Nanobody edits against an Actinomycetes nucleotidyltransferase

A loop glutamate, with both a negative charge and a backbone open to hydrogen bonding, marked the site where a nanobody (VHH) was modelled on an Actinomycetes nucleotidyltransferase. None of these binders was made or assayed; all structures and binding effects are predictions.

Target sequence: MRATIDGTVIAEAPENDLVKIEGNWYFPPAAVTDGALSQSPTAYTCPWKGAAQYFDVVTPSGTRKDGAWSYPDLKPSAVERVGRDFAGYVAFSPGVTVGD

Starting nanobody: QVQLQESGGGLVEAGGSLRLSCLGSGLTLSYYDVGWFRQAPGKEREFVASIDYFGDTTNYADSVKGRFTISRDNAKNTVYLQMSSLKPEDTAVYYCAGRRDPPPDVWGQGTQVTVSS

Numbering is sequential along each chain and follows no antibody scheme. The glutamate was target E22. In the starting binder, Y31 of CDR1 rested on it and on target G23, Y53 of CDR2 and R100 of CDR3 hydrogen-bonded to its backbone, and D33 and D101 brought like charges close. Binder D101 also formed a salt bridge with target K49. Elsewhere, binder D52, F54, D56 and T57 gathered around R81 on a target helix. Each design was made from the incumbent, the best binder so far, and compared with it.

Y53→I in CDR2 ranked lower than the starting binder. The tyrosine had lain against target E22 and hydrogen-bonded to its backbone. Isoleucine has neither ring nor hydroxyl, which may explain why the design could not be placed reliably on the target.

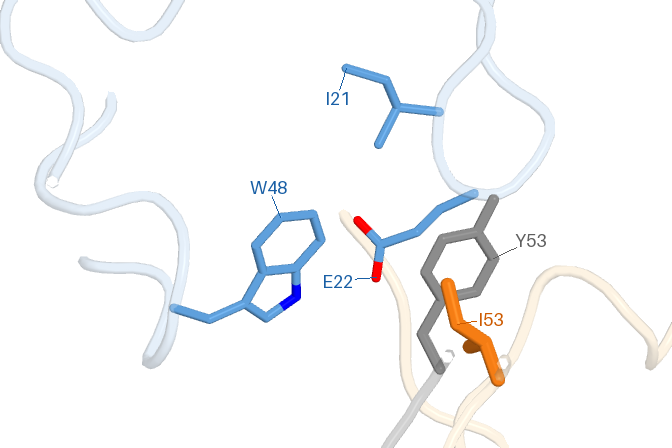
Y53→I near target I21, E22 and W48, with the old side chain in gray, the new one in orange and target residues in blue. Dashes in these pictures mark polar contacts in a single prediction; the text goes by what most predictions agree on, which may be fewer bonds.

R100→G in CDR3 was predicted to diminish binding. Glycine removed the side chain that had leaned on target E22, probably giving up the hydrogen bond there and loosening the loop as well. No dependable pose emerged.

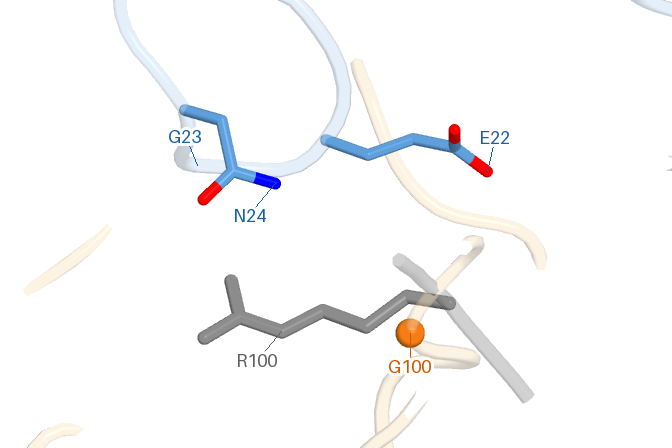
R100→G beside target E22, G23 and N24.

Y31→S with D33→Y, both in CDR1, came out behind in the prediction. The pair removed a negative charge near target E22, but also the ring that had covered E22 and G23. The binder's placement became uncertain, and neither edit could be judged separately.

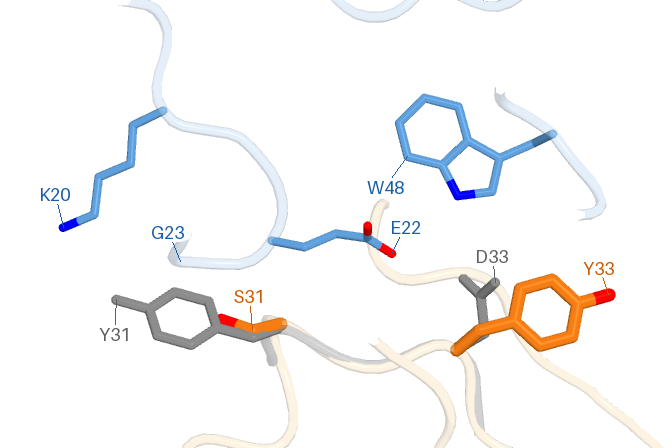
Y31→S and D33→Y laid onto the earlier pose, with target K20, E22, G23 and W48.

The design with R100→S ranked lower. Serine can donate a hydrogen bond, but it is short and neutral, so it probably could not replace arginine's reach and charge beside target E22. The model settled on no clear arrangement.

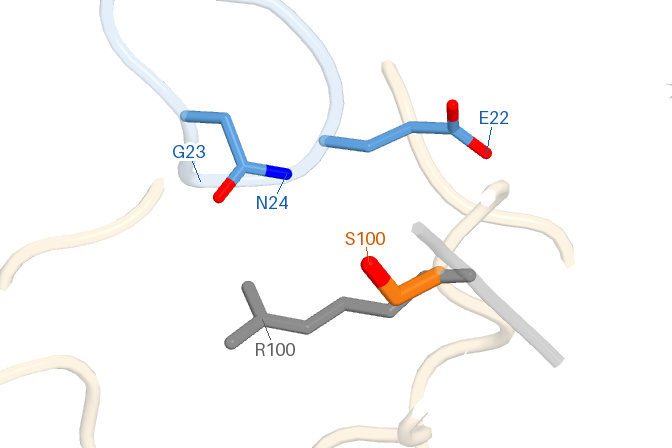
R100→S with target E22, G23 and N24.

Together, Y31→H and Y53→F were predicted to diminish binding. Both positions had touched target E22 and both stayed aromatic, yet the pose was unreliable. Losing the Y53 hydroxyl, the likely donor to the E22 backbone, was one possible cause, and the smaller ring at binder position 31 was another.

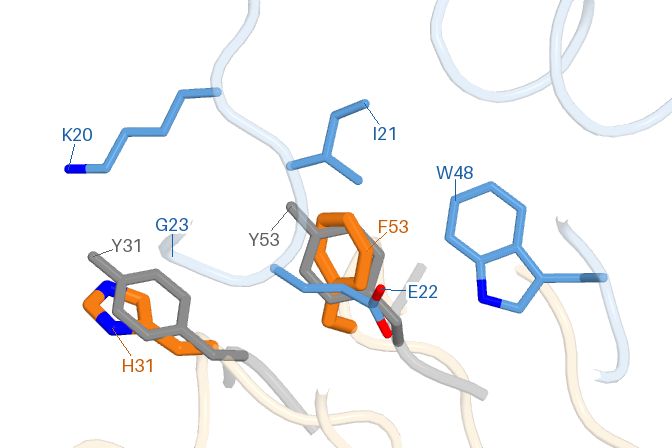
Y31→H and Y53→F around target E22, G23 and W48.

Pairing Y53→A with D56→K in CDR2 gave a design that came out behind in the prediction. Alanine took away the ring next to target E22, while lysine put a positive charge where aspartate had formed a salt bridge with target R81. Either could account for the lack of a convincing pose.

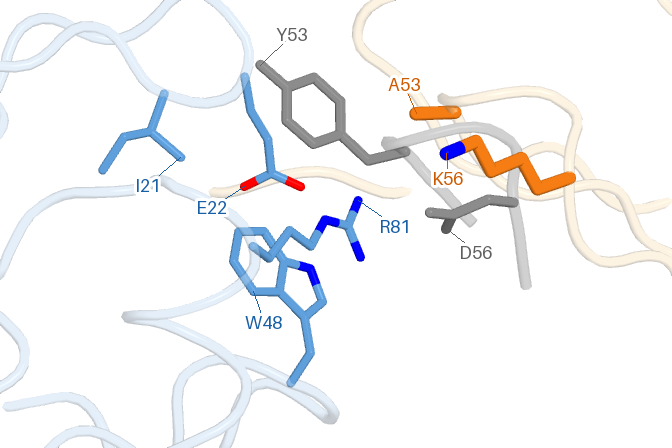
Y53→A and D56→K with target I21, E22, W48 and R81.

F54→W combined with D56→Y ranked lower. Binder F54 had nestled against target W48 and R81, and D56 had paired with that arginine's charge. Larger rings may have crowded this patch, or the salt bridge may have been missed; the complex was too uncertain to tell.

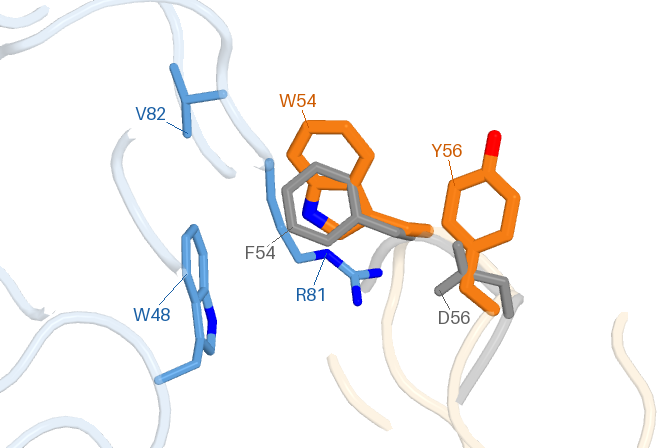
F54→W and D56→Y superimposed on the earlier pose, near target W48, R81 and V82.

On its own, F54→E was predicted to diminish binding. A glutamate could in principle pair with target R81, but no trustworthy pose formed. The flat faces of target W48 and R81 appeared to suit a ring better than another acid in an already acidic CDR2.

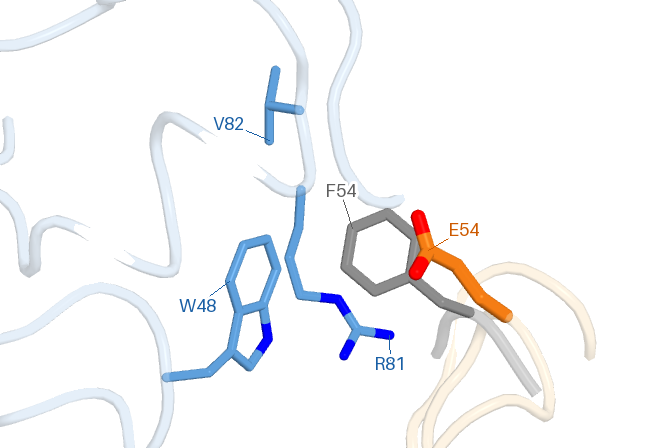
F54→E laid onto the earlier pose, beside target W48, R81 and V82.

Y53→S came out behind in the prediction, leaving the starting binder as the incumbent. Serine kept a hydroxyl, though probably on too short a side chain to reach the backbone of target E22 as tyrosine had. Its own contacts could not be established.

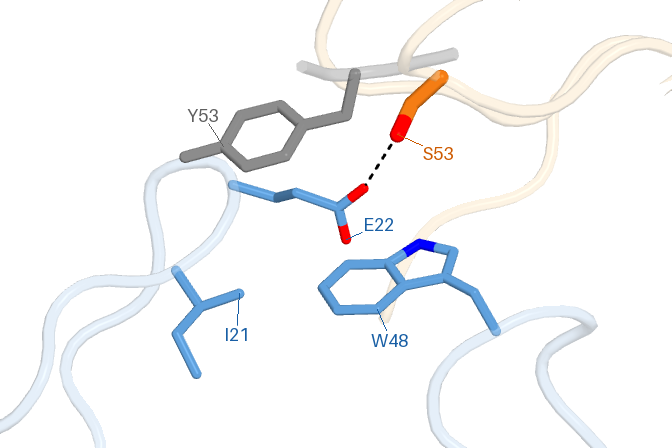
Y53→S near target I21, E22 and W48.

D33→I in CDR1 with P102→S in CDR3 ranked far higher, and this design became the incumbent. Isoleucine removed a like charge near target E22 and only grazed target Y44, while serine lay against target W69 as proline had. The binder also shifted. Its Y53 left the E22 backbone to hydrogen-bond with target Y44 and rest on P47, and its D101 gained contact with Y44. Binder Y31 lost touch with target G23, and binder D52 lost its salt bridge to target R81. Relief of charge repulsion or a more pliant CDR3 could have allowed the new fit, but the two edits were carried forward together and neither earned the credit alone.

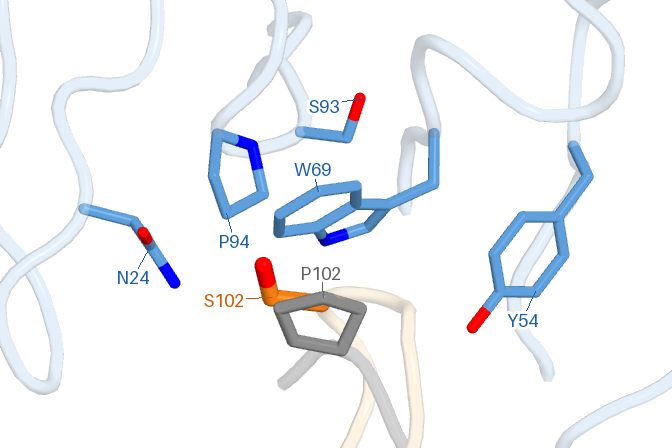
P102→S among target N24, Y54, W69, S93 and P94.

Y53→F with P103→K was predicted to diminish binding sharply relative to the new incumbent. Binder Y53 had lain along target C46, P47 and W48, and phenylalanine could not keep its hydrogen bond to Y44. In CDR3, a flexible, charged lysine replaced the proline that had sat against target W69 and S93. Either change might have left the binder without a clear pose.

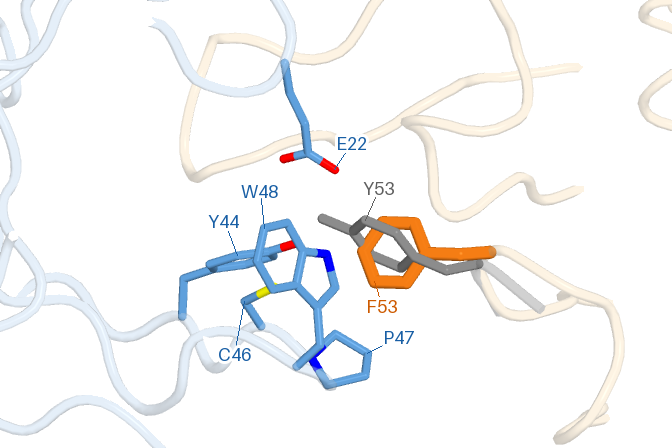
Y53→F overlaid on the earlier pose, with target Y44, C46, P47 and W48.

S102→M came out far behind in the prediction. The small serine had fitted against W69 on a target strand, and with methionine the binder found no reliable placement. There may have been too little room for a long side chain.

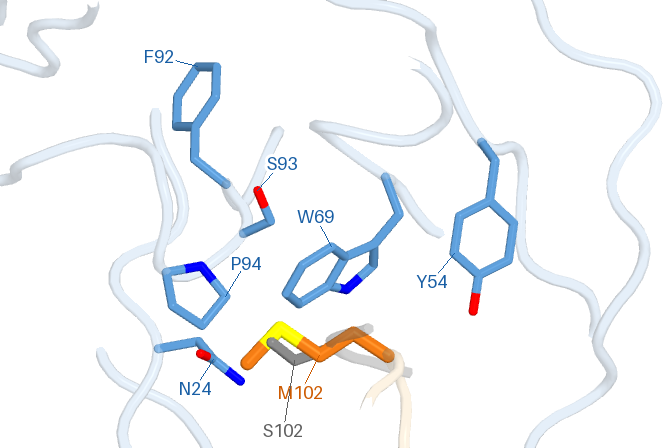
S102→M near target Y54, W69, F92 and S93.

A design carrying Y31→S and S102→P ranked far lower. It lost the ring against target E22 and restored the original proline beside target W69, and its pose was doubtful. This was consistent with a benefit from serine at binder position 102, although the loss of Y31 could equally explain it.

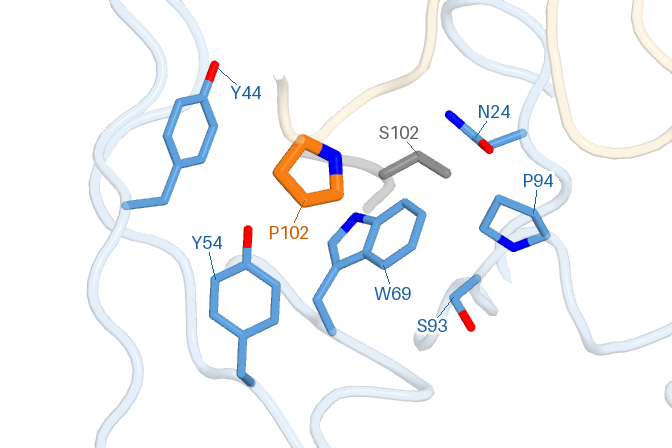
S102→P with target N24, Y54, W69 and S93.

Y53→M was predicted to boost binding greatly, and it joined I33 and S102 in the incumbent. Methionine gave up tyrosine's hydrogen bond to target Y44 and its contacts with C46 and W48, keeping the one with P47. Binder I33 now reached P47 too. A flexible, nonpolar side chain may have let both residues settle around the proline ring, though the contacts alone did not explain so large a gain.

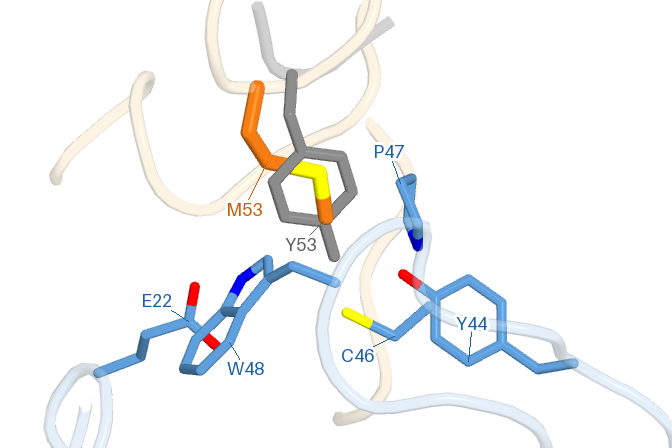
Y53→M beside target Y44, C46, P47 and W48.

M53→Y together with D101→M came out far behind in the prediction. The first edit undid the methionine on target P47. The second removed a CDR3 aspartate that had formed a salt bridge with target K49, hydrogen bonds with Y26 and Y71 and a backbone hydrogen bond with target Y54, while lying among Y44, W69 and Y71. The previous incumbent had held a clear pose and differed from this design only at position 101, so the loss of that pose pointed to D101→M, probably through its missing carboxylate.

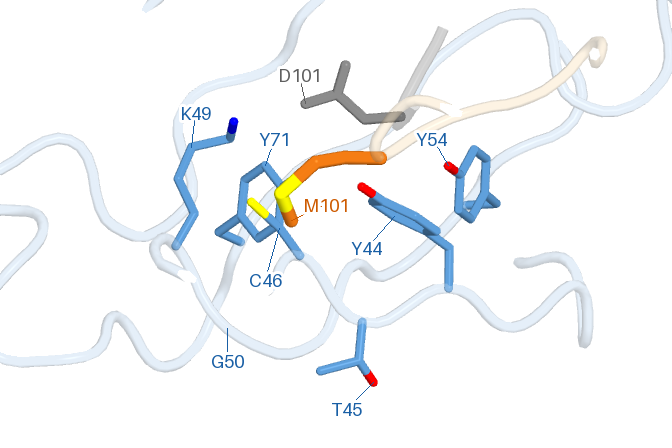
D101→M laid onto the earlier pose, among target Y44, K49, Y54 and Y71.

With Y31→R and R100→G, the binder ranked far lower. Its Y31 had rested on target E22, and its R100 had hydrogen-bonded to that residue's backbone. A new arginine near the glutamate apparently did not make up for disturbing both, and no credible pose resulted.

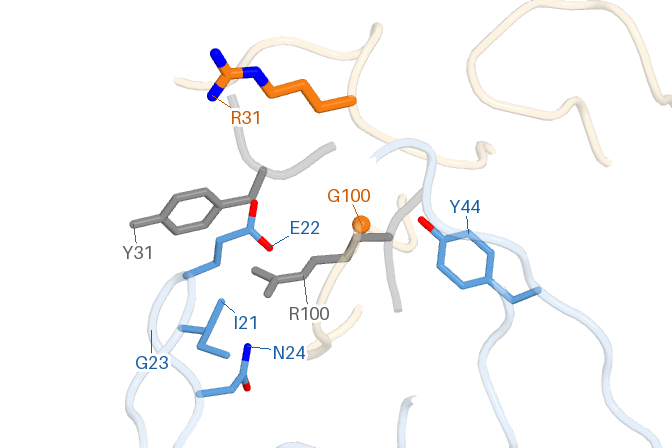
Y31→R and R100→G around target E22, G23, N24 and Y44.

R100→T was predicted to diminish binding. Threonine only brushed target Y44 and Y54, the hydrogen bond to the E22 backbone disappeared, and binder D52 lost contact with target P47. Like glycine and serine before it, threonine seemed to lack the reach of arginine.

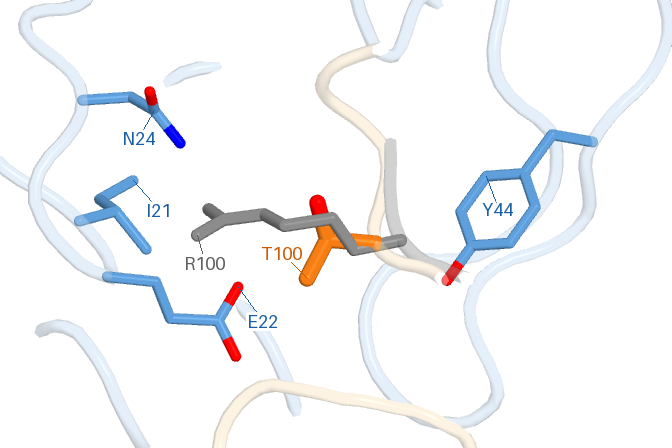
R100→T with target I21, E22, N24 and Y44.

Y31→M came out far behind in the prediction. Methionine still touched target E22, but the binder shifted, separating its F54 from target R81 and breaking the hydrogen bond from its R100 to the E22 backbone. The tyrosine may therefore have helped to orient the whole nanobody.

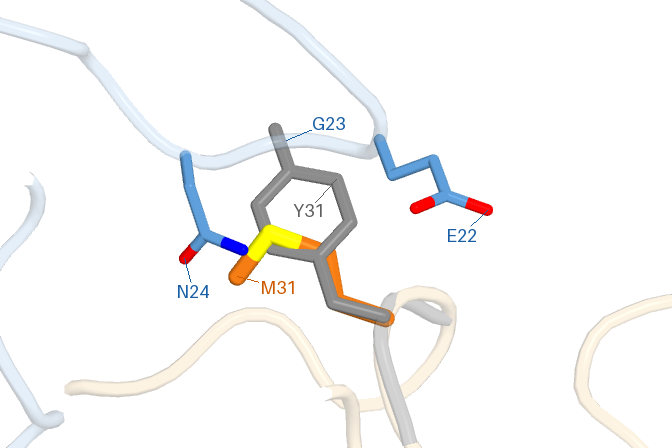
Y31→M near target E22, G23 and N24, with the old binder laid onto the new pose.

The best design overall carried D33→I, Y53→M and P102→S. It ranked far higher than the start, and its interface was predicted with confidence.

Final nanobody: QVQLQESGGGLVEAGGSLRLSCLGSGLTLSYYIVGWFRQAPGKEREFVASIDMFGDTTNYADSVKGRFTISRDNAKNTVYLQMSSLKPEDTAVYYCAGRRDSPPDVWGQGTQVTVSS

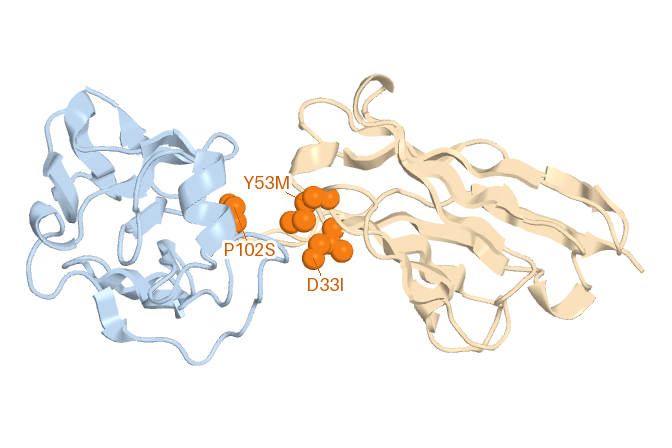
The whole final complex, with the target in pale blue, the binder in pale orange and side chains that differ from the start as orange spheres.

Against this target, the predictions favored a CDR3 centered on D101, whose carboxylate met target K49, Y26 and Y71 despite the nearby charge of E22. Around it they favored a long hydrogen-bond donor, R100, for the target E22 backbone, and compact S102 and P103 against target W69, although P103 was never edited alone. The target loop bearing Y44 and P47 suited the binder's nonpolar I33 and M53, with D52 and R99 alongside. Aromatic rings were preferred at binder Y31, against target E22, and at binder F54, against target W48 and R81.

The predictions disfavored shortening binder R100, removing the acid at 101, putting a long side chain at 102, or giving up the rings at 31 and 54. An acid at 33 was probably also worth avoiding, though that evidence came from paired edits. Position 53 needed to be read in context: isoleucine and serine ranked lower while tyrosine was bonded to target E22, and methionine ranked higher when tried in the shifted pose, facing target P47.